# Fitting an antibody to a Vibrio STAS domain protein

How do you hold a surface where oily and charged side chains sit side by side? That is the problem posed by our target, a STAS domain-containing protein from Vibrio. Its N-terminal helix and the following loop offer aromatic and aliphatic groups around a lysine, while nearby strands and loops offer acids, amides and a histidine. A binder must cover the greasy parts without leaving the polar groups short of partners.

Here is the target: MTIHFILKVWISMLILNEVLDIAHVQECKQQLLPWMSQEAPIVIDGSAVARVDAAGVQLLASLFITAQHNGQQIHFEQLSDVLAEGLALLGMADLMQLKSE

And here is the starting antibody Fv: VH: QVQLVQSGAEVKKPGASVKVSCKASGYTFTDRFMHWVRQAPGQGLEWMGRIDPEDGETKYAPRLQDRVTMTRDTSTSTVYMELSSLRSEDTAVYYCASFSDPLSYWGQGTTVTVSS VL: DVVMTQSPLSLPVTLGQPASISCKSSQSVAQYNGGYFLNWFQQRPGQSPRRLIYQASRRSPGVPDRFSGSGSGTDFTLKISRVEAEDVGVYYCLQLLETQSLFGQGTRLEIK

Modelled complex:
Amino acid sequence: MTIHFILKVWISMLILNEVLDIAHVQECKQQLLPWMSQEAPIVIDGSAVARVDAAGVQLLASLFITAQHNGQQIHFEQLSDVLAEGLALLGMADLMQLKSE
Amino acid sequence: QVQLVQSGAEVKKPGASVKVSCKASGYTFTDRFMHWVRQAPGQGLEWMGRIDPEDGETKYAPRLQDRVTMTRDTSTSTVYMELSSLRSEDTAVYYCASFSDPLSYWGQGTTVTVSS
Amino acid sequence: DVVMTQSPLSLPVTLGQPASISCKSSQSVAQYNGGYFLNWFQQRPGQSPRRLIYQASRRSPGVPDRFSGSGSGTDFTLKISRVEAEDVGVYYCLQLLETQSLFGQGTRLEIK
């Protein structure tokens, strides 16, 4: 069984916490750091996010910029309405490739 | 949101071919395999094959490999399944699906009816 | 050739009682980092299938915790701890291999 097959079947996903705000951003940052050191794509499940503020959006923007600088693929697979709205309000939709077309 | 949207129902005569499309959106098209699965009326699920959209590599069920062809168009994020030399037993609902972990998706299904 | 065999093929169950469905492979199911390439699907009447379990034991998002998967090697089990009316349907196991993928025959779960 080849590693290519495994990587097409087993998508490693970064699951965001329900609260992504200034009070929780340091905990979220600690959870994100191991993903920046891997070669595999970063696929994000943001469906659980119920609260987000500008600090949370800024953390995610920093993640996307760093991954793109490293040549690492990164995208959202799922978004809650709250998270999608917060990203759009702060002008992050293009950076984070929120529409597939 | 991830969607797999398939082309509409088809009615075919025996001996014809059918080509069903499946347009993917909401994820990176080339990251994971696309599978085709069919289900005849009152029957179980039958795996037909898969394609890797990245390079176009295919694997087909041995029972069907002489009649099935899968292709993709990365510019439209669309996969195609073509089944030739149709018979009445090919009457089924045809699904495209992703079986990647942790999230799996199914198309809405395409009814293909083969009748004389 | 690898063969997937489900049992039972028909499973009448009283509401609120547990149900258990077996899936056996003729060859050991592949694994990577302790995850088996084995899925369980549910198909309710008139609907597309949906995945309940991946990697033999992990519940898909949104699937109730009364569903659980277990097993290793060639023998895998799907359990429903308390059957509800909405659980009526056909259940399939699927093994993913590099050269093909294989569904079991299906198990029809009905309420007695």

Numbering runs sequentially along each chain, with no antibody scheme. All the structures and outcomes here are computed predictions, plausible but unconfirmed by measurement. At each step, a script makes one or more swaps in the working design, meaning the best one so far.

## Around the target's helix

We begin with heavy-chain F33L + light-chain F37Y, and predicted affinity falls. Both original phenylalanines rest against the target's Phe5 and Val9. The heavy-chain ring also meets target Lys8, and the light-chain ring meets target Met1. Leucine offers less surface, and tyrosine brings a hydroxyl into greasy surroundings. Either could hurt, but the variant cannot be placed reliably, so we keep the starting design.

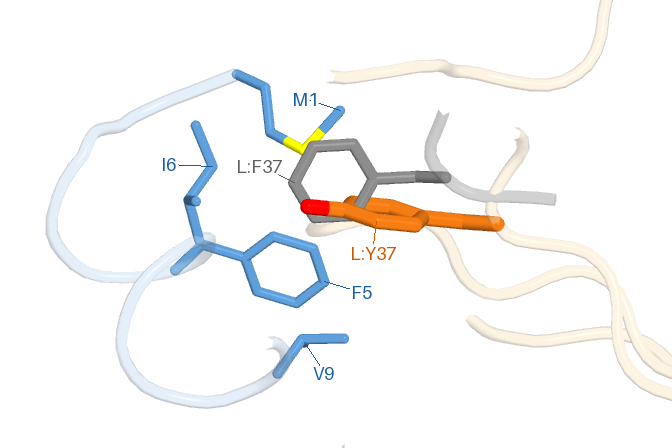
Light-chain F37Y is shown with the old side chain in gray, the new one in orange, and target Met1, Phe5, Ile6 and Val9 in blue. Here and below, any dashes link polar atoms that lie close in one sampled model; a bond that most other predictions lack is treated as absent in the text.

Next comes heavy-chain S100W + L103V with light-chain F37L, which is expected to be a weaker binder. Heavy-chain Ser100 normally hydrogen-bonds to the backbone of target Lys8, and heavy-chain Leu103 lies against target Met13 and Gln78. No dependable arrangement emerges. Tryptophan may crowd the helix, while the smaller side chains may leave gaps.

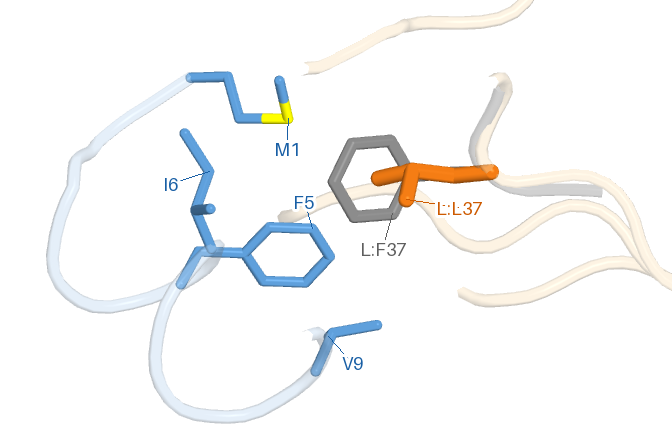
Light-chain F37L is laid onto the earlier pose beside target Met1, Phe5, Ile6 and Val9.

With heavy-chain T30S + light-chain Q31G, predicted affinity stays about level. Heavy-chain residue 30 bonds to target Lys8 through its backbone, which serine does just as threonine does. Light-chain Gln31 only grazes target Met1, so glycine gives up little. Nearby, target Trp10 trades contact with light-chain Asn33 for light-chain Phe37. Neither swap is kept.

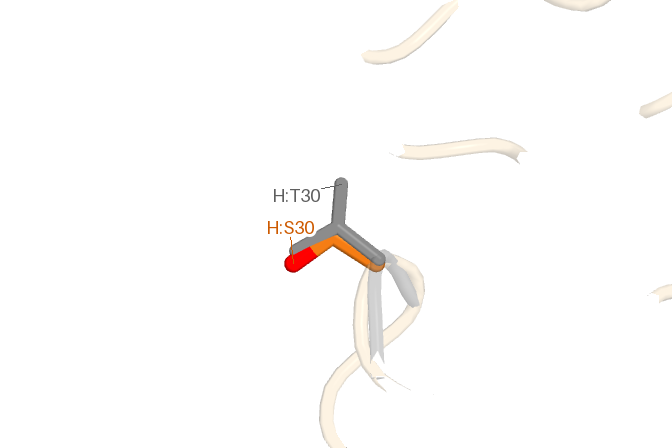
Heavy-chain T30S appears with the old binder laid onto the new pose and no target residue close enough to draw.

Now take heavy-chain S100G + light-chain Y32L. The modelled interaction gets weaker. Glycine removes the serine hydroxyl near the backbone of target Lys8, and leucine replaces a ring that covers target Ile6 and Trp10. Both losses are plausible causes, though the variant's position is too uncertain to tell.

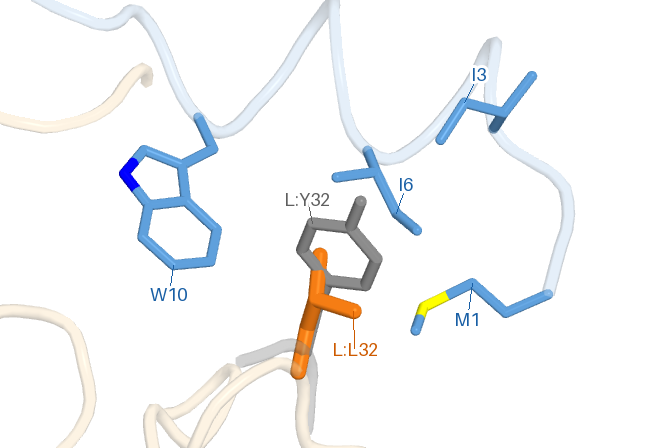
Light-chain Y32L is overlaid on the earlier pose with target Met1, Ile3, Ile6 and Trp10.

Heavy-chain F33I + D52A with light-chain F37W scores below the working design. Heavy-chain Asp52 forms a salt bridge with target Lys8 and a hydrogen bond with target His4, and alanine can do neither. Both side chains against target Phe5 change shape too. Without a trustworthy structure, we cannot divide the blame.

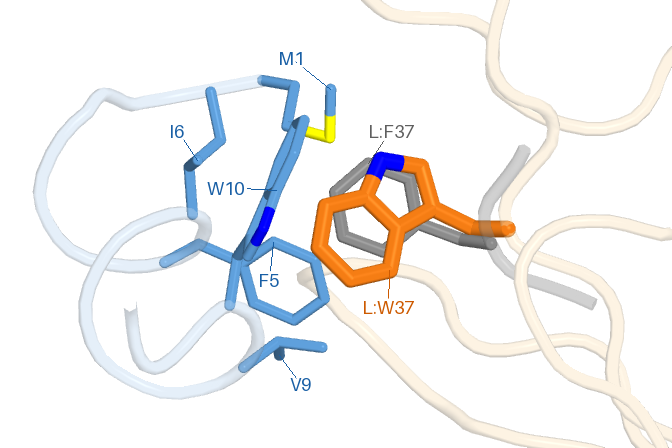
Light-chain F37W is laid onto the earlier pose among target Met1, Phe5, Ile6, Val9 and Trp10.

The next step, heavy-chain Y27H + P102L with light-chain Y32R, is predicted to impair binding. Heavy-chain Tyr27 only brushes target His75 and Glu77, but heavy-chain Pro102 nestles against target Ile11 and Met13. The new contacts are unresolved. Losing proline may loosen its loop, and arginine puts a charge where target Ile6 and Trp10 have an aromatic partner.

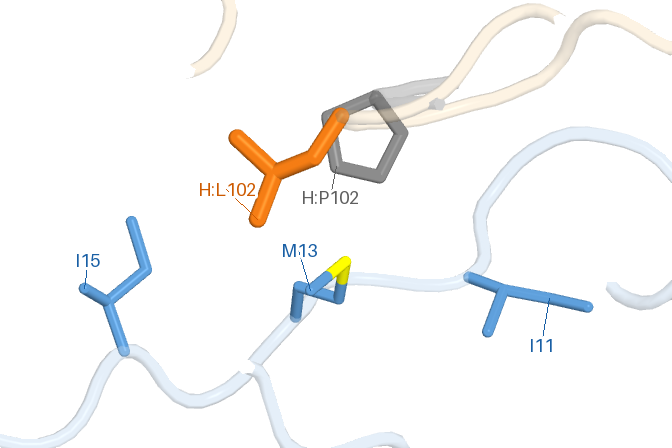
Heavy-chain P102L is shown with target Ile11, Met13 and Ile15.

What about heavy-chain F33L + D52T with light-chain Y32S? Predicted affinity drops. Threonine cannot supply aspartate's negative charge to target Lys8, and serine is probably too short to span target Ile6 and Trp10. We infer this from the old contacts, since the variant finds no clear seat on the target.

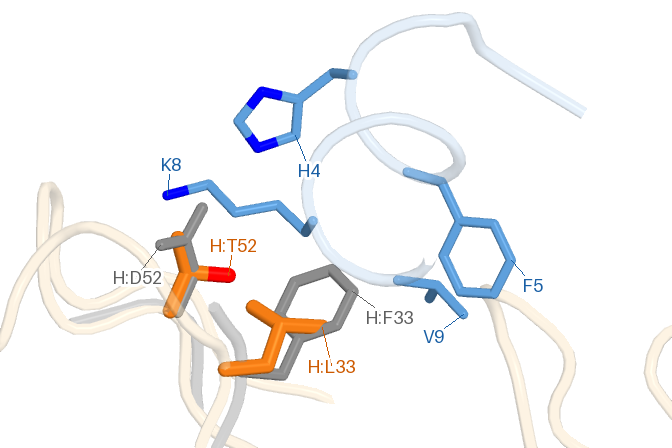
Heavy-chain F33L + D52T is overlaid on the earlier pose beside target His4, Phe5, Lys8 and Val9.

Heavy-chain Y27F + T28E + F33L scores about the same as the working design. On the heavy chain, Phe27 now leans on target Glu77, while Glu28 loses threonine's hydrogen bond to target His75. Leu33 keeps target Phe5 and Lys8 but lets go of Val9, and heavy-chain Asp101 gains contact with target Trp10. So leucine is tolerable in this company, which suggests that its partner swaps contribute to the earlier setbacks. We stay with the starting design.

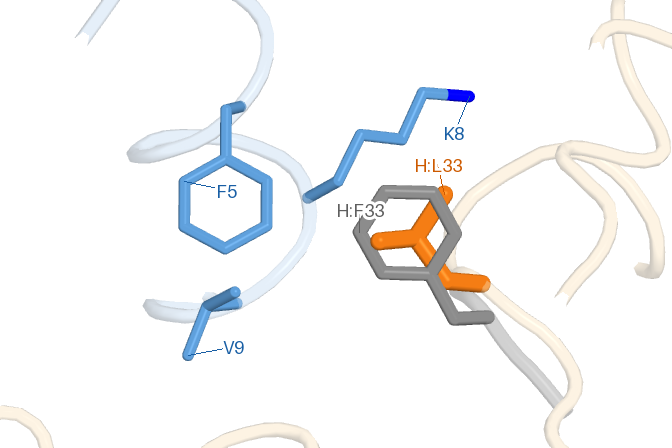
Heavy-chain F33L is shown against target Phe5, Lys8 and Val9.

## The heavy chain's third loop

With heavy-chain D31E + D101E + L103Y, predicted affinity rises. Heavy-chain Glu101 keeps the backbone-to-backbone hydrogen bonds with target Val9 and Ile11. Being a carbon longer than aspartate, it also lies along target Val9 and Trp10 and hydrogen-bonds to that tryptophan. Heavy-chain Tyr103 retains leucine's contacts with target Met13 and Gln78, extends to Glu77, and hydrogen-bonds to Asp45. A ring tipped with a hydroxyl seems well suited to this partly oily, partly acidic patch.

Heavy-chain Glu31, like the aspartate before it, only skims the target. Elsewhere contacts shift, with light-chain Phe37 gaining target Trp10 and light-chain Ala30 easing away from target Met1. We cannot credit any one swap, and all three enter the working design.

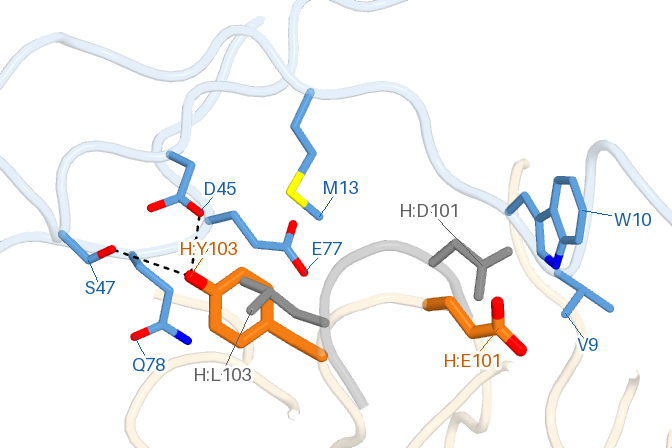
Heavy-chain D101E + L103Y is shown with target Val9, Trp10, Met13, Asp45, Glu77 and Gln78.

Heavy-chain Y103S, on its own, is expected to be a far weaker binder. Serine retains a hydroxyl but lacks the ring that covers target Met13, Glu77 and Gln78 and carries that hydroxyl out to Asp45. The complex no longer takes a definite shape. Reach and surface apparently matter here, and tyrosine stays.

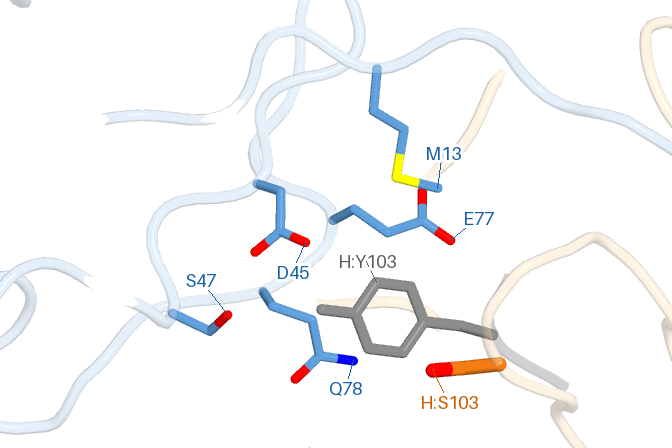
Heavy-chain Y103S is laid onto the earlier pose near target Met13, Asp45, Ser47, Glu77 and Gln78.

Next door, heavy-chain P102W makes predicted affinity fall steeply. Proline sits compactly against target Met13 and restricts the backbone between heavy-chain Glu101 and Tyr103. We have no reliable placement for tryptophan, but its bulk or the lost rigidity could disturb both neighbors. That would also fit the earlier step containing leucine here.

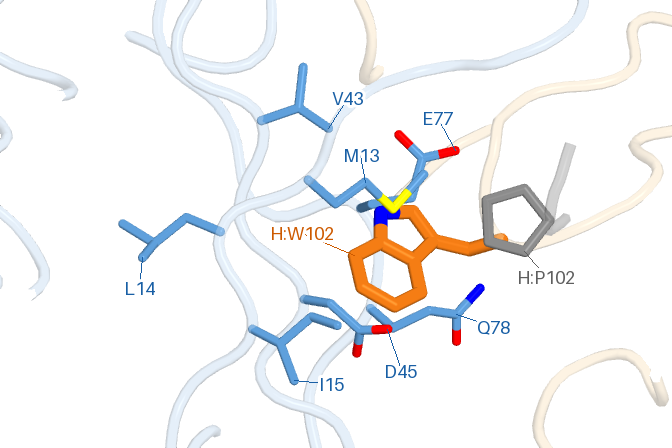
Heavy-chain P102W is overlaid on the earlier pose among target residues including Met13, Ile15, Val43 and Asp45.

## The light-chain loops and their heavy-chain neighbors

We turn to light-chain Q100E, and the modelled interaction gets stronger. Neither glutamine nor glutamate makes a lasting contact with the target, so the contacts do not explain this result. The swap joins the working design.

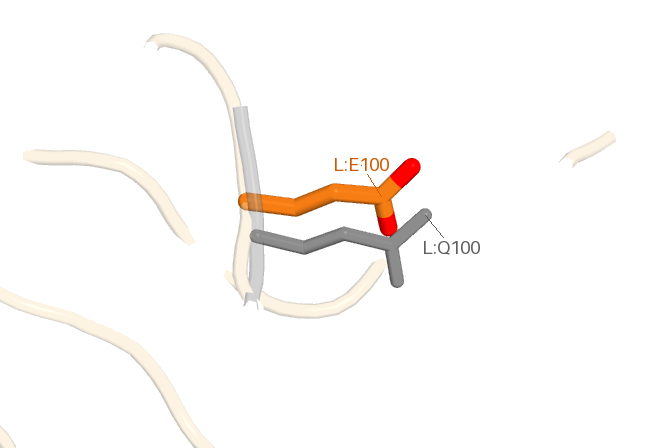
Light-chain Q100E is shown with no target residue near enough to draw.

Heavy-chain E31D + E101D + Y103L scores far below the working design. This undoes the earlier triple swap while leaving light-chain Glu100 in place, and no credible binding geometry remains. The shorter side chains presumably forfeit the hydrogen bonds to target Trp10 and Asp45. The result supports the trio as a group without separating its members.

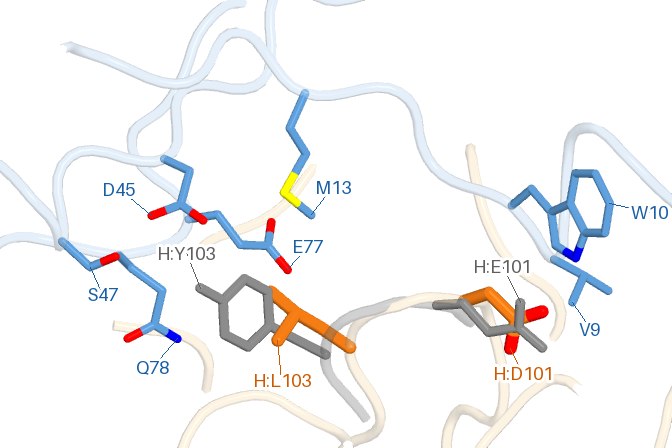
Heavy-chain E101D + Y103L is laid onto the earlier pose with target Val9, Trp10, Met13, Asp45, Glu77 and Gln78.

Heavy-chain F33M + light-chain Y32F is predicted to impair binding severely. The methionine still meets target Lys8 but loses Phe5 and Val9. The new phenylalanine keeps target Ile6 and Trp10 but loses Ile3, which tyrosine reaches in the working design. Farther off, heavy-chain Glu31 gains contact with target Pro41, while heavy-chain Glu101 loses its backbone hydrogen bond to target Ile11. Together, these mild-looking swaps seem to loosen the hold on both the helix and the loop after it.

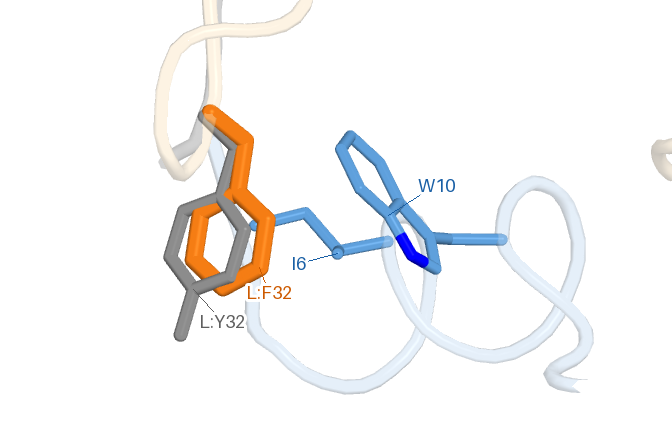
Light-chain Y32F appears beside target Ile6 and Trp10, with the old binder laid onto the new pose.

Heavy-chain S104T leaves predicted affinity essentially unchanged. Neither side chain engages the target steadily, so the extra methyl group has little to act on. Heavy-chain Glu31 does come close to the like-charged target Glu77, with no evident net cost. The swap is not adopted at this step.

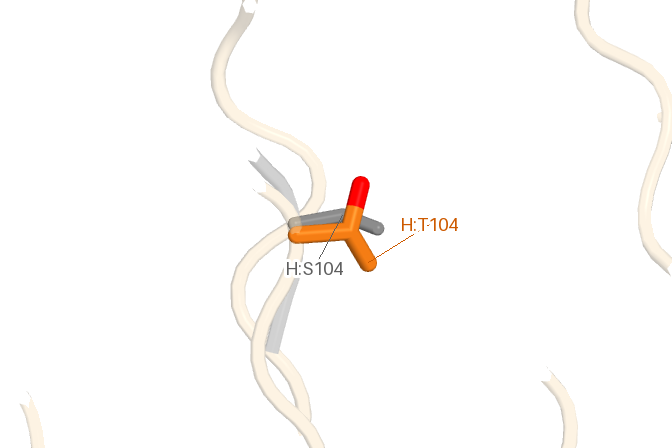
Heavy-chain S104T is shown without any target residue in drawing range.

With heavy-chain T30S + S100R and light-chain A30S, the modelled interaction gets much weaker. Serine has already preserved the backbone bond at heavy-chain position 30, and light-chain Ala30 hardly reaches target Met1. Suspicion therefore falls on heavy-chain Ser100, which bonds to the backbone of target Lys8 and now sits against Ile11. Arginine may not fit there, but the swap is not isolated and the variant's placement is uncertain.

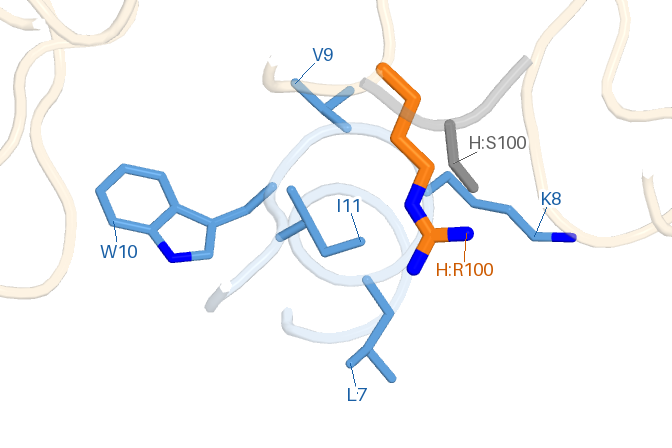
Heavy-chain S100R is shown with target Leu7, Lys8, Val9, Trp10 and Ile11.

Heavy-chain S104T + light-chain L97R is expected to be a stronger binder. The threonine still has no persistent target contact, and the arginine, like the leucine it replaces, merely grazes target Phe5. Because S104T alone is neutral, the gain probably comes from the arginine or from the pairing, though the contacts show no reason for it. Both swaps are kept.

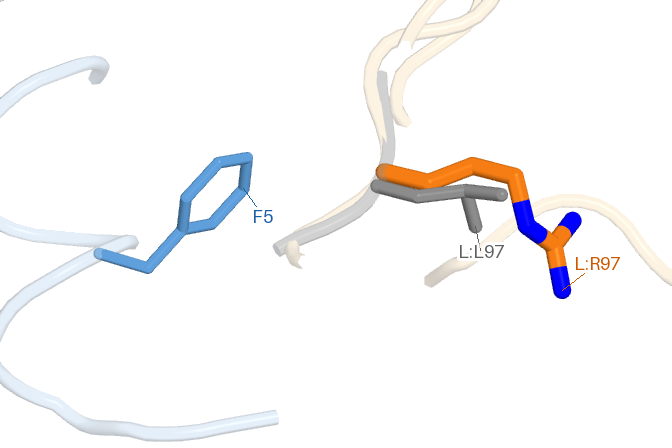
Light-chain L97R is shown beside target Phe5.

## The interface as a whole

That last step gives the best design of the run: VH: QVQLVQSGAEVKKPGASVKVSCKASGYTFTERFMHWVRQAPGQGLEWMGRIDPEDGETKYAPRLQDRVTMTRDTSTSTVYMELSSLRSEDTAVYYCASFSEPYTYWGQGTTVTVSS VL: DVVMTQSPLSLPVTLGQPASISCKSSQSVAQYNGGYFLNWFQQRPGQSPRRLIYQASRRSPGVPDRFSGSGSGTDFTLKISRVEAEDVGVYYCLQLRETESLFGQGTRLEIK

It carries heavy-chain D31E + D101E + L103Y + S104T and light-chain L97R + Q100E. It is predicted to be a far stronger binder than the start, with moderate confidence in the modelled interface.

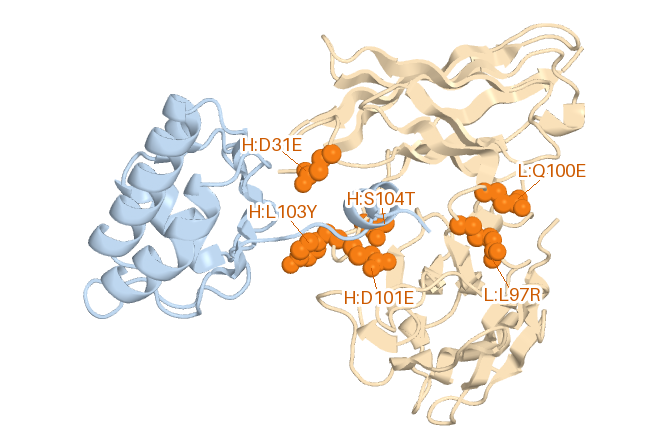
The whole final complex shows the target in pale blue, the binder in pale orange, and the side chains that differ from the start as orange spheres.

So what does this target want? Around its helix, the predictions favor aromatic cover, with heavy-chain Phe33 and light-chain Phe37 over target Phe5 and Val9, and light-chain Tyr32 over target Ile6 and Trp10. Acids border that patch. Heavy-chain Asp52 and Glu54 pair with target Lys8, and light-chain Glu98 bonds to target Thr2, although none is tested alone.

In the heavy chain's third loop, the predictions favor a small hydrogen-bonding serine at 100 and a compact proline at 102. They also favor a glutamate at 101 that reaches target Trp10, and a tyrosine at 103 that spans target Met13 and Asp45. Heavy-chain Arg32 and Tyr105 supply polar partners for target Glu77. Light-chain Glu100, and light-chain Arg97 alongside heavy-chain Thr104, are favored for reasons the contacts leave open.

The predictions argue most directly against cutting heavy-chain Tyr103 down to serine or replacing heavy-chain Pro102 with tryptophan. The combined swaps also counsel against changing heavy-chain Ser100, removing the charge of heavy-chain Asp52, or altering several of the rings around the helix at once.